Q: Which surface of the target does this binder cover?

A: A patch of helices, with adjoining loops and a short stretch of strand, on the BTB domain of human Kelch-like ECH-associated protein 1. Every structure and binding outcome here is computed rather than measured.

Q: The target's sequence is: CDVTLQVKYQDAPAAQFMAHKVVLASSSPVFKAMFTNGLREQGMEVVSIEGIHPKVMERLIEFAYTASISMGE

The starting minibinder, 92 residues long, is: PRLLTRRRARELLRAAVRFFRRLGGSEERNRRFERLLRQIYDEYPPVEAVEGFAWILRFLAPPSKDLHRLLRLLRREEREEKEAEEAAAANN

Folding the sequences together gives this model.
Amino acid sequence: CDVTLQVKYQDAPAAQFMAHKVVLASSSPVFKAMFTNGLREQGMEVVSIEGIHPKVMERLIEFAYTASISMGE
Amino acid sequence: PRLLTRRRARELLRAAVRFFRRLGGSEERNRRFERLLRQIYDEYPPVEAVEGFAWILRFLAPPSKDLHRLLRLLRREEREEKEAEEAAAANN
Repeated sequence: CDVTLQVKYQDAPAAQFMAHKVVLASSSPVFKAMFTNGLREQGMEVVSIEGIHPKVMERLIEFAYTASISMGE
Repeated sequence: PRLLTRRRARELLRAAVRFFRRLGGSEERNRRFERLLRQIYDEYPPVEAVEGFAWILRFLAPPSKDLHRLLRLLRREEREEKEAEEAAAANN
């Protein structure tokens, strides 16, 4: 993995999700725009996202990875 | 003001699905999008579900006037419900 998403939502405990930038960018125009300039960095990038419930983010990540597998076929 | 009902949240889910299908992606991607929204609808009370729909759309759909119009509707429904809950609590 090359990115960690730190998700903060109101009073809920913060959550972290490790992922691959290319997978997120392939499914999300927002992540695609976010990571285009960041692809020059090697190692782990940490991105903070506020306002989204961690469970919703988890399901978005699952959506992205499942779409990536389908595209690879 | 009234509480955001389960029926209204389902109507908003259907509107979000219709919008996403108009973007022209594959049927598989559209079906997976609908399943994702259904999961949120099933897992959360109506207000939180609608909030989730808006976030999912923001991440997955390209920016457009139609997207912003839909997001504005969803935020309005969410805000009106929260205001109704606050008014009810204040009167109790």

Is the first step, p.Glu28Arg + p.Lys82Arg in the binder, likely to hurt the interaction?

A: No, it is predicted to help, so this variant becomes the incumbent, the design on which the next mutations are made. In helix 2, binder Glu28 hydrogen-bonds to target Ser70, whereas Arg28 forms a salt bridge with target Glu73. Position 82, in helix 4, makes no lasting contact in either form. The new charge pair is a plausible cause, though neither mutation is tested alone.

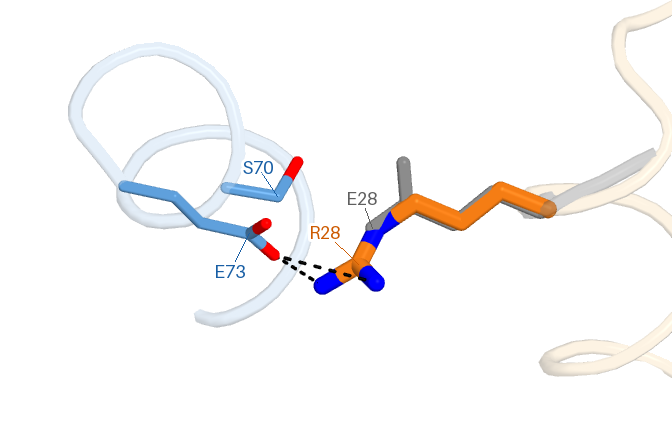
Binder p.Glu28Arg beside target Ser70 and Glu73, with the old side chain gray, the new one orange and target residues blue. Dashes in these pictures mark polar contacts in a single prediction; the text goes by what most predictions agree on, which may be fewer bonds.

Q: Does p.Phe33Trp + p.Leu36Phe + p.Ile56Val give better affinity than the incumbent has?

A: No, predicted affinity is far poorer, and the set is dropped. In helix 2, Trp33 leans on target Phe63, which Phe33 only grazes, and Phe36 adds target Leu60 to leucine's contacts with Arg59 and Phe63. In helix 3, shortening Ile56 loses target Val56. Binder Arg29 and Arg32 also give up some packing, so the larger rings may disturb how helix 2 sits.

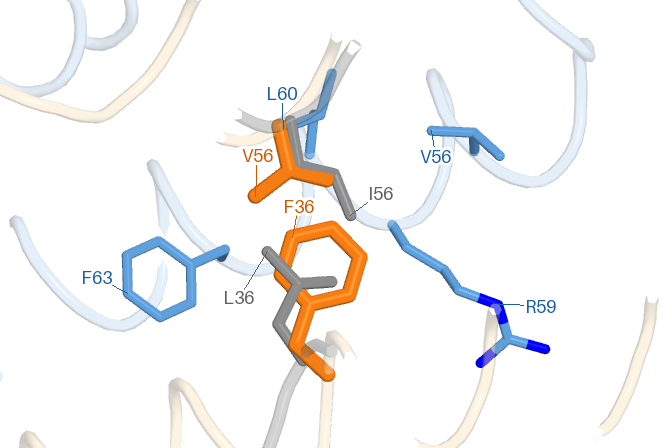
Binder p.Leu36Phe + p.Ile56Val with target Val56, Arg59, Leu60 and Phe63.

Q: Would p.Gln39Asp + p.Trp55Tyr + p.Phe59Thr make the binder better?

A: Probably not; it looks worse in the prediction, and the incumbent stays. Asp39, in helix 2, gains a salt bridge with target Arg59. In helix 3, however, Tyr55 loses tryptophan's hydrogen bond to the target's Gly51 backbone. Small, polar Thr59 keeps only target Phe31 and Leu60 from the broad hydrophobic patch that phenylalanine covers. Those losses may outweigh the salt bridge.

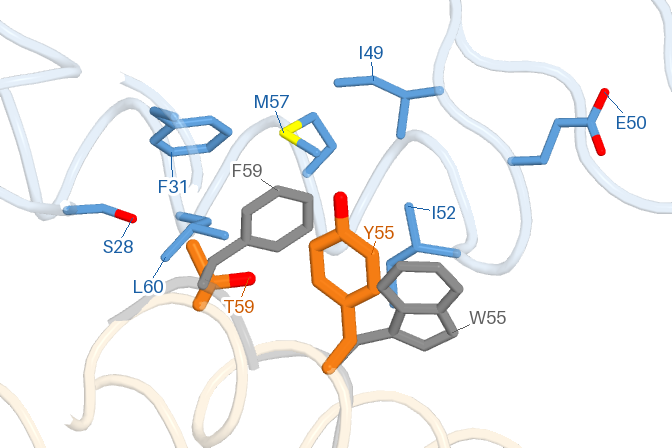
Binder p.Trp55Tyr + p.Phe59Thr with target residues including Phe31, Ile52, Met57 and Leu60.

Q: Is the variant with p.Trp55Tyr alone predicted to bind more strongly?

A: No, it is predicted to bind more weakly, so Trp55 stays. Tyrosine still lies against target Gly51 and Ile52 and adds Ile49, but its hydrogen bond goes to the backbone of Glu50 instead of Gly51. The indole's shape and NH donor seem to suit this spot better than a phenol does.

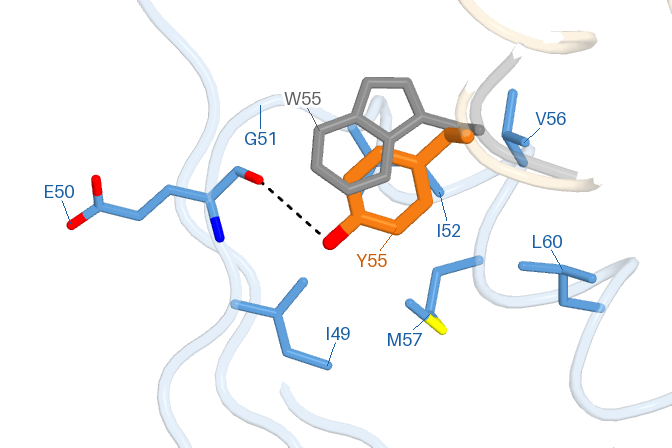
Binder p.Trp55Tyr with target residues including Ile49, Glu50, Gly51 and Ile52.

Q: Is p.Ala61Ile likely to hurt the interaction?

A: Yes, it is expected to hurt, and alanine is retained. Either residue, in the loop after helix 3, merely brushes target Pro29. Farther away, binder Arg28 and Arg32 rearrange their contacts, but nothing local explains the decline.

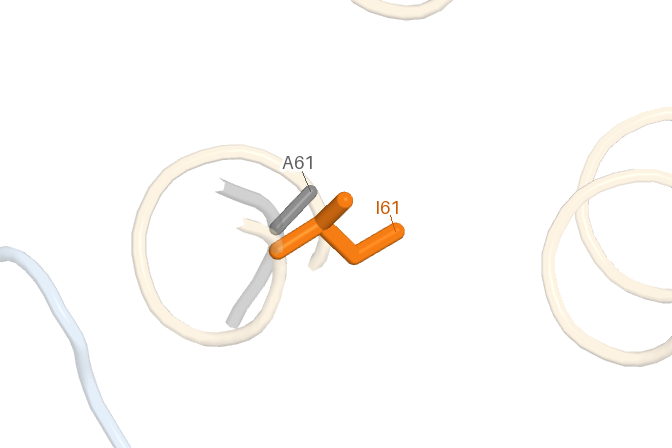
Binder p.Ala61Ile, with no target residue close enough to draw.

Q: Does p.Phe59Leu + p.Ala61Val improve on the incumbent's affinity?

A: No, modelled affinity is about equal, so the pair is not kept. Leu59 preserves the backbone hydrogen bond to target Ser28 and the packing against Val30 and Leu60, while letting go of Phe31, Ile49, Ile52 and Met57. Val61 hardly reaches target Pro29, just like alanine. An aromatic ring at binder position 59 thus appears dispensable.

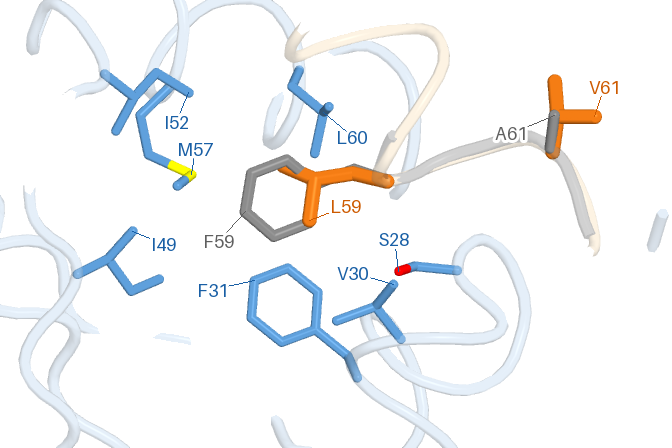
Binder p.Phe59Leu + p.Ala61Val with target residues including Ser28, Val30, Phe31 and Leu60.

Q: Would p.Ala61Tyr make the binder better?

A: Probably not; the computed result is worse, and it is set aside. Even this large ring only skims target Pro29. Elsewhere, binder Ile40 gains contact with target Arg59 as binder Gln39 loses it, and binder Ile56 parts from target Leu60. These shifts offer no clear cause.

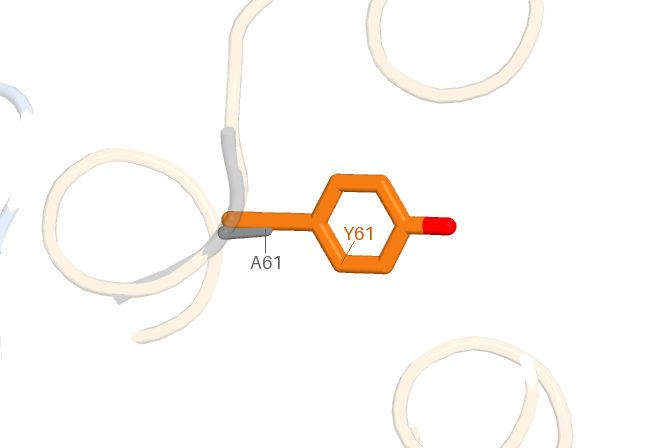
Binder p.Ala61Tyr, with no target residue near enough to show.

Q: Is the p.Ile40Met + p.Trp55Ile + p.Pro62Ala variant predicted to bind more strongly?

A: No, its predicted binding is far weaker, and the incumbent holds. Position 40, in helix 2, still rests on target Val56, and loop position 62 remains at the fringe of target Pro29. Ile55 keeps target Ile52 but loses both the packing and the hydrogen bond at Gly51, since its side chain has no donor. That fits a preference for tryptophan, although removing proline could also loosen the loop.

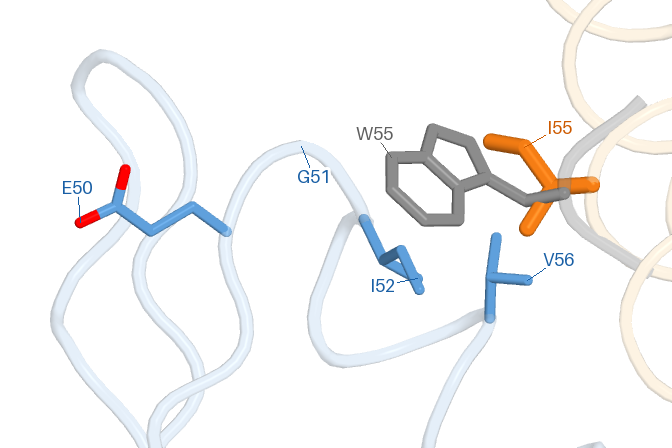
Binder p.Trp55Ile with target Glu50, Gly51, Ile52 and Val56.

Q: Is p.Arg58Gly + p.Ala61Leu likely to harm the interaction?

A: Yes, the predicted harm is large, and both mutations are discarded. Before and after, position 58 scarcely meets target Val30, and position 61 scarcely meets target Pro29, so their contacts do not explain it. Glycine may destabilize helix 3, and leucine may fit the loop poorly.

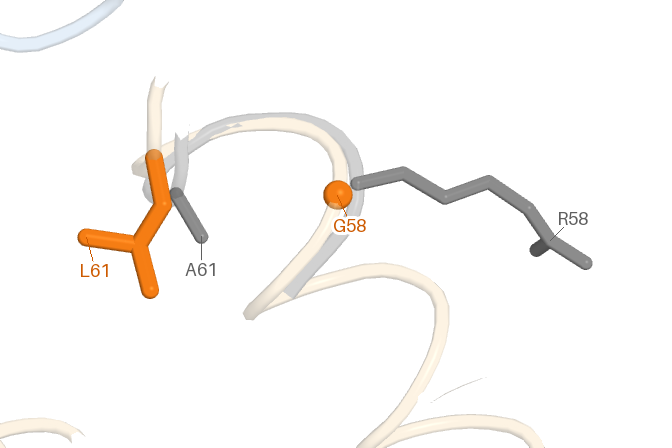
Binder p.Arg58Gly + p.Ala61Leu, with no target residue within drawing range.

Q: Does p.Glu81Ala give better affinity than the incumbent has?

A: No, computed affinity is about the same, and the mutation is not adopted. Neither side chain at this helix 4 position holds on to the target. Hydrogen bonds appear at binder Arg28, Arg32 and Gln39 without evident benefit.

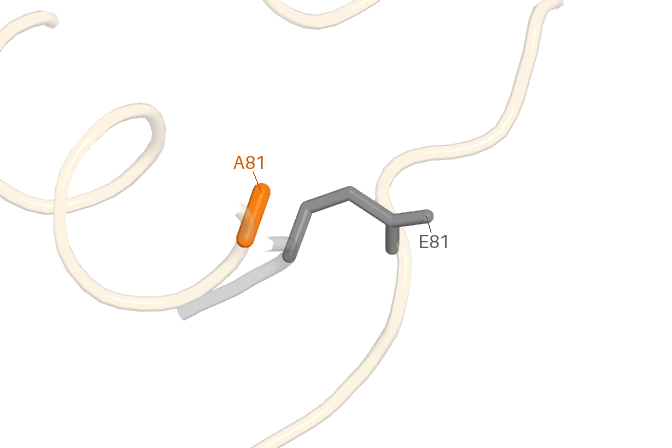
Binder p.Glu81Ala, with no target residue close enough to appear.

Q: Would p.Arg32Leu make the binder better?

A: Probably, yes: it is predicted to be slightly better and becomes the incumbent. In helix 2, Leu32 gives up arginine's hydrogen bond to the target's Phe63 backbone but still nestles against Phe63, Thr66 and Ala67. A compact hydrocarbon may suit this largely nonpolar patch better than a flexible, charged chain.

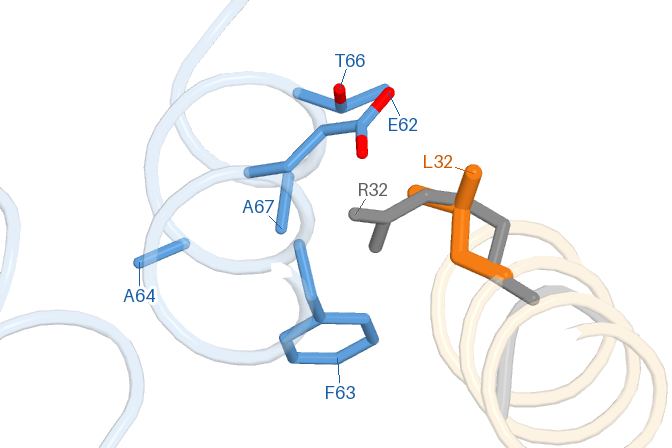
Binder p.Arg32Leu with target Glu62, Phe63, Ala64, Thr66 and Ala67.

Q: Is the p.Leu36Met + p.Ile56Val + p.Phe59Leu variant predicted to bind more strongly?

A: Yes, it is modelled as binding more strongly, and all three mutations carry forward. Met36 keeps target Arg59 and Phe63 and also reaches Leu60. Binder Val56 largely withdraws from target Val56 and Leu60, while Leu59 again covers less than phenylalanine, retaining target Ser28, Val30 and Leu60.

Flexible methionine may settle where the rigid Phe36 of the second step fits less well, despite touching the same residues. Still, no single mutation can take the credit, and p.Ile56Val appears in both this improvement and that steep decline.

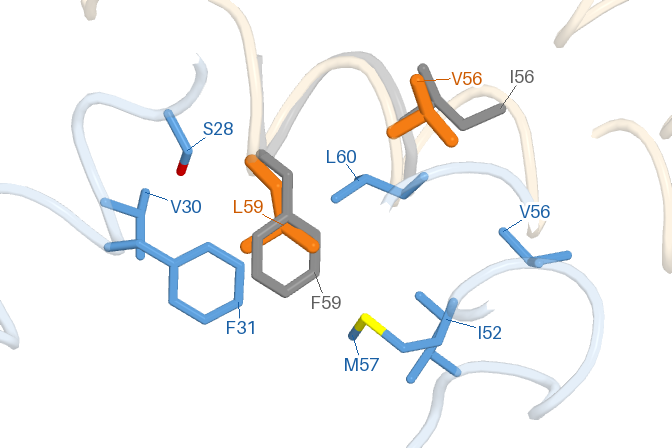
Binder p.Ile56Val + p.Phe59Leu with target residues including Ser28, Val30, Val56 and Leu60.

Q: Is p.Arg29Gln + p.Tyr44Gln likely to hurt the interaction?

A: No, the predicted interaction stays about the same, and the incumbent is unchanged. In helix 2, Gln29 loses arginine's hydrogen bond to the target's Ser27 backbone and most of its contact with Phe63. In the following loop, Gln44 keeps target His53 but loses Val56. New packing elsewhere, of binder Glu43 on target Lys55 and binder Val56 on target Leu60, may compensate.

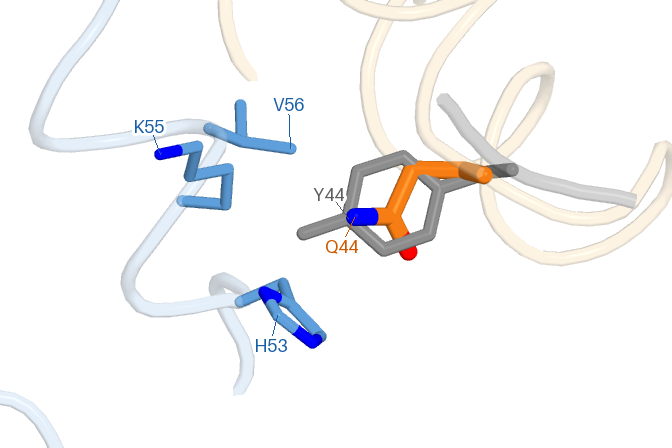
Binder p.Tyr44Gln with target His53, Lys55 and Val56.

Q: Does p.Tyr44Met + p.Glu81Gly give better affinity than the incumbent has?

A: Yes, predicted affinity is slightly better, and both are kept. Met44 lies against target His53 and Val56, as tyrosine does, and position 81 still has no stable partner on the target. Methionine may conform a little better to that surface, but the contacts do not reveal which mutation helps.

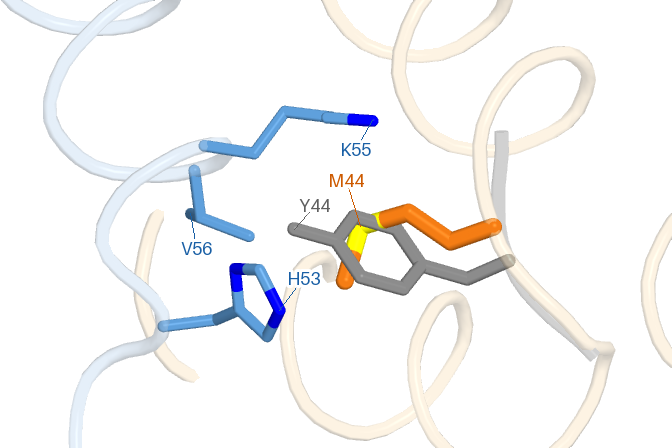
Binder p.Tyr44Met with target His53, Lys55 and Val56.

Q: Which design comes out best overall?

A: The one carrying p.Glu28Arg + p.Arg32Leu + p.Leu36Met + p.Tyr44Met + p.Ile56Val + p.Phe59Leu + p.Glu81Gly + p.Lys82Arg. It is predicted to be far better than the start, with a confidently modelled interface. In this complex, binder Arg28 hydrogen-bonds to the target's Thr66 backbone rather than pairing with Glu73, and binder Arg82 hydrogen-bonds to target Tyr9.

Its sequence is: PRLLTRRRARELLRAAVRFFRRLGGSERRNRLFERMLRQIYDEMPPVEAVEGFAWVLRLLAPPSKDLHRLLRLLRREEREGREAEEAAAANN

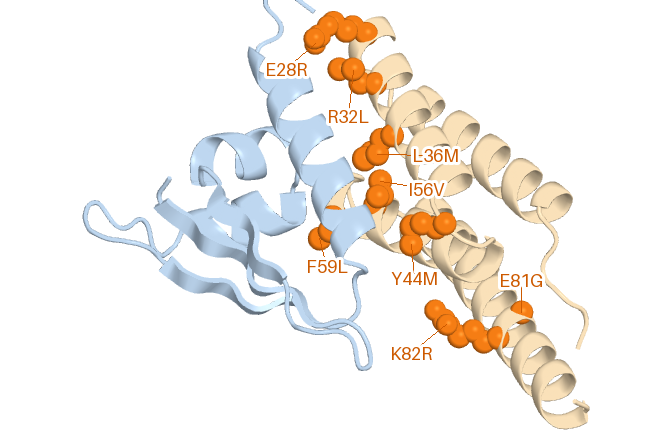
The whole final complex, with the target pale blue, the binder pale orange and side chains that differ from the start as orange spheres.

Q: What does this target want from a binder?

A: The predictions favor a hydrophobic center built largely from moderately sized side chains. Binder Leu32, Met36, Leu59 and Leu60 cover the area around target Leu60 and Phe63, while binder Ile40 and Met44 cover target Val56. At binder position 55 they favor tryptophan, which both packs against the target and hydrogen-bonds to its Gly51 backbone.

Polar contacts complete the interface. Arginine at binder position 28 belongs to a favored pair of mutations. Binder Glu43 pairs with target Arg59, and binder Glu51 bonds to target Tyr9, although neither glutamate is varied.

The predictions disfavor replacing binder Trp55, or putting isoleucine or tyrosine in place of Ala61. Larger rings at binder positions 33 and 36, glycine at 58, threonine at 59 and leucine at 61 are also suspect, though each appears only alongside other mutations. Overall, a comfortable fit seems to matter more than extra contacts.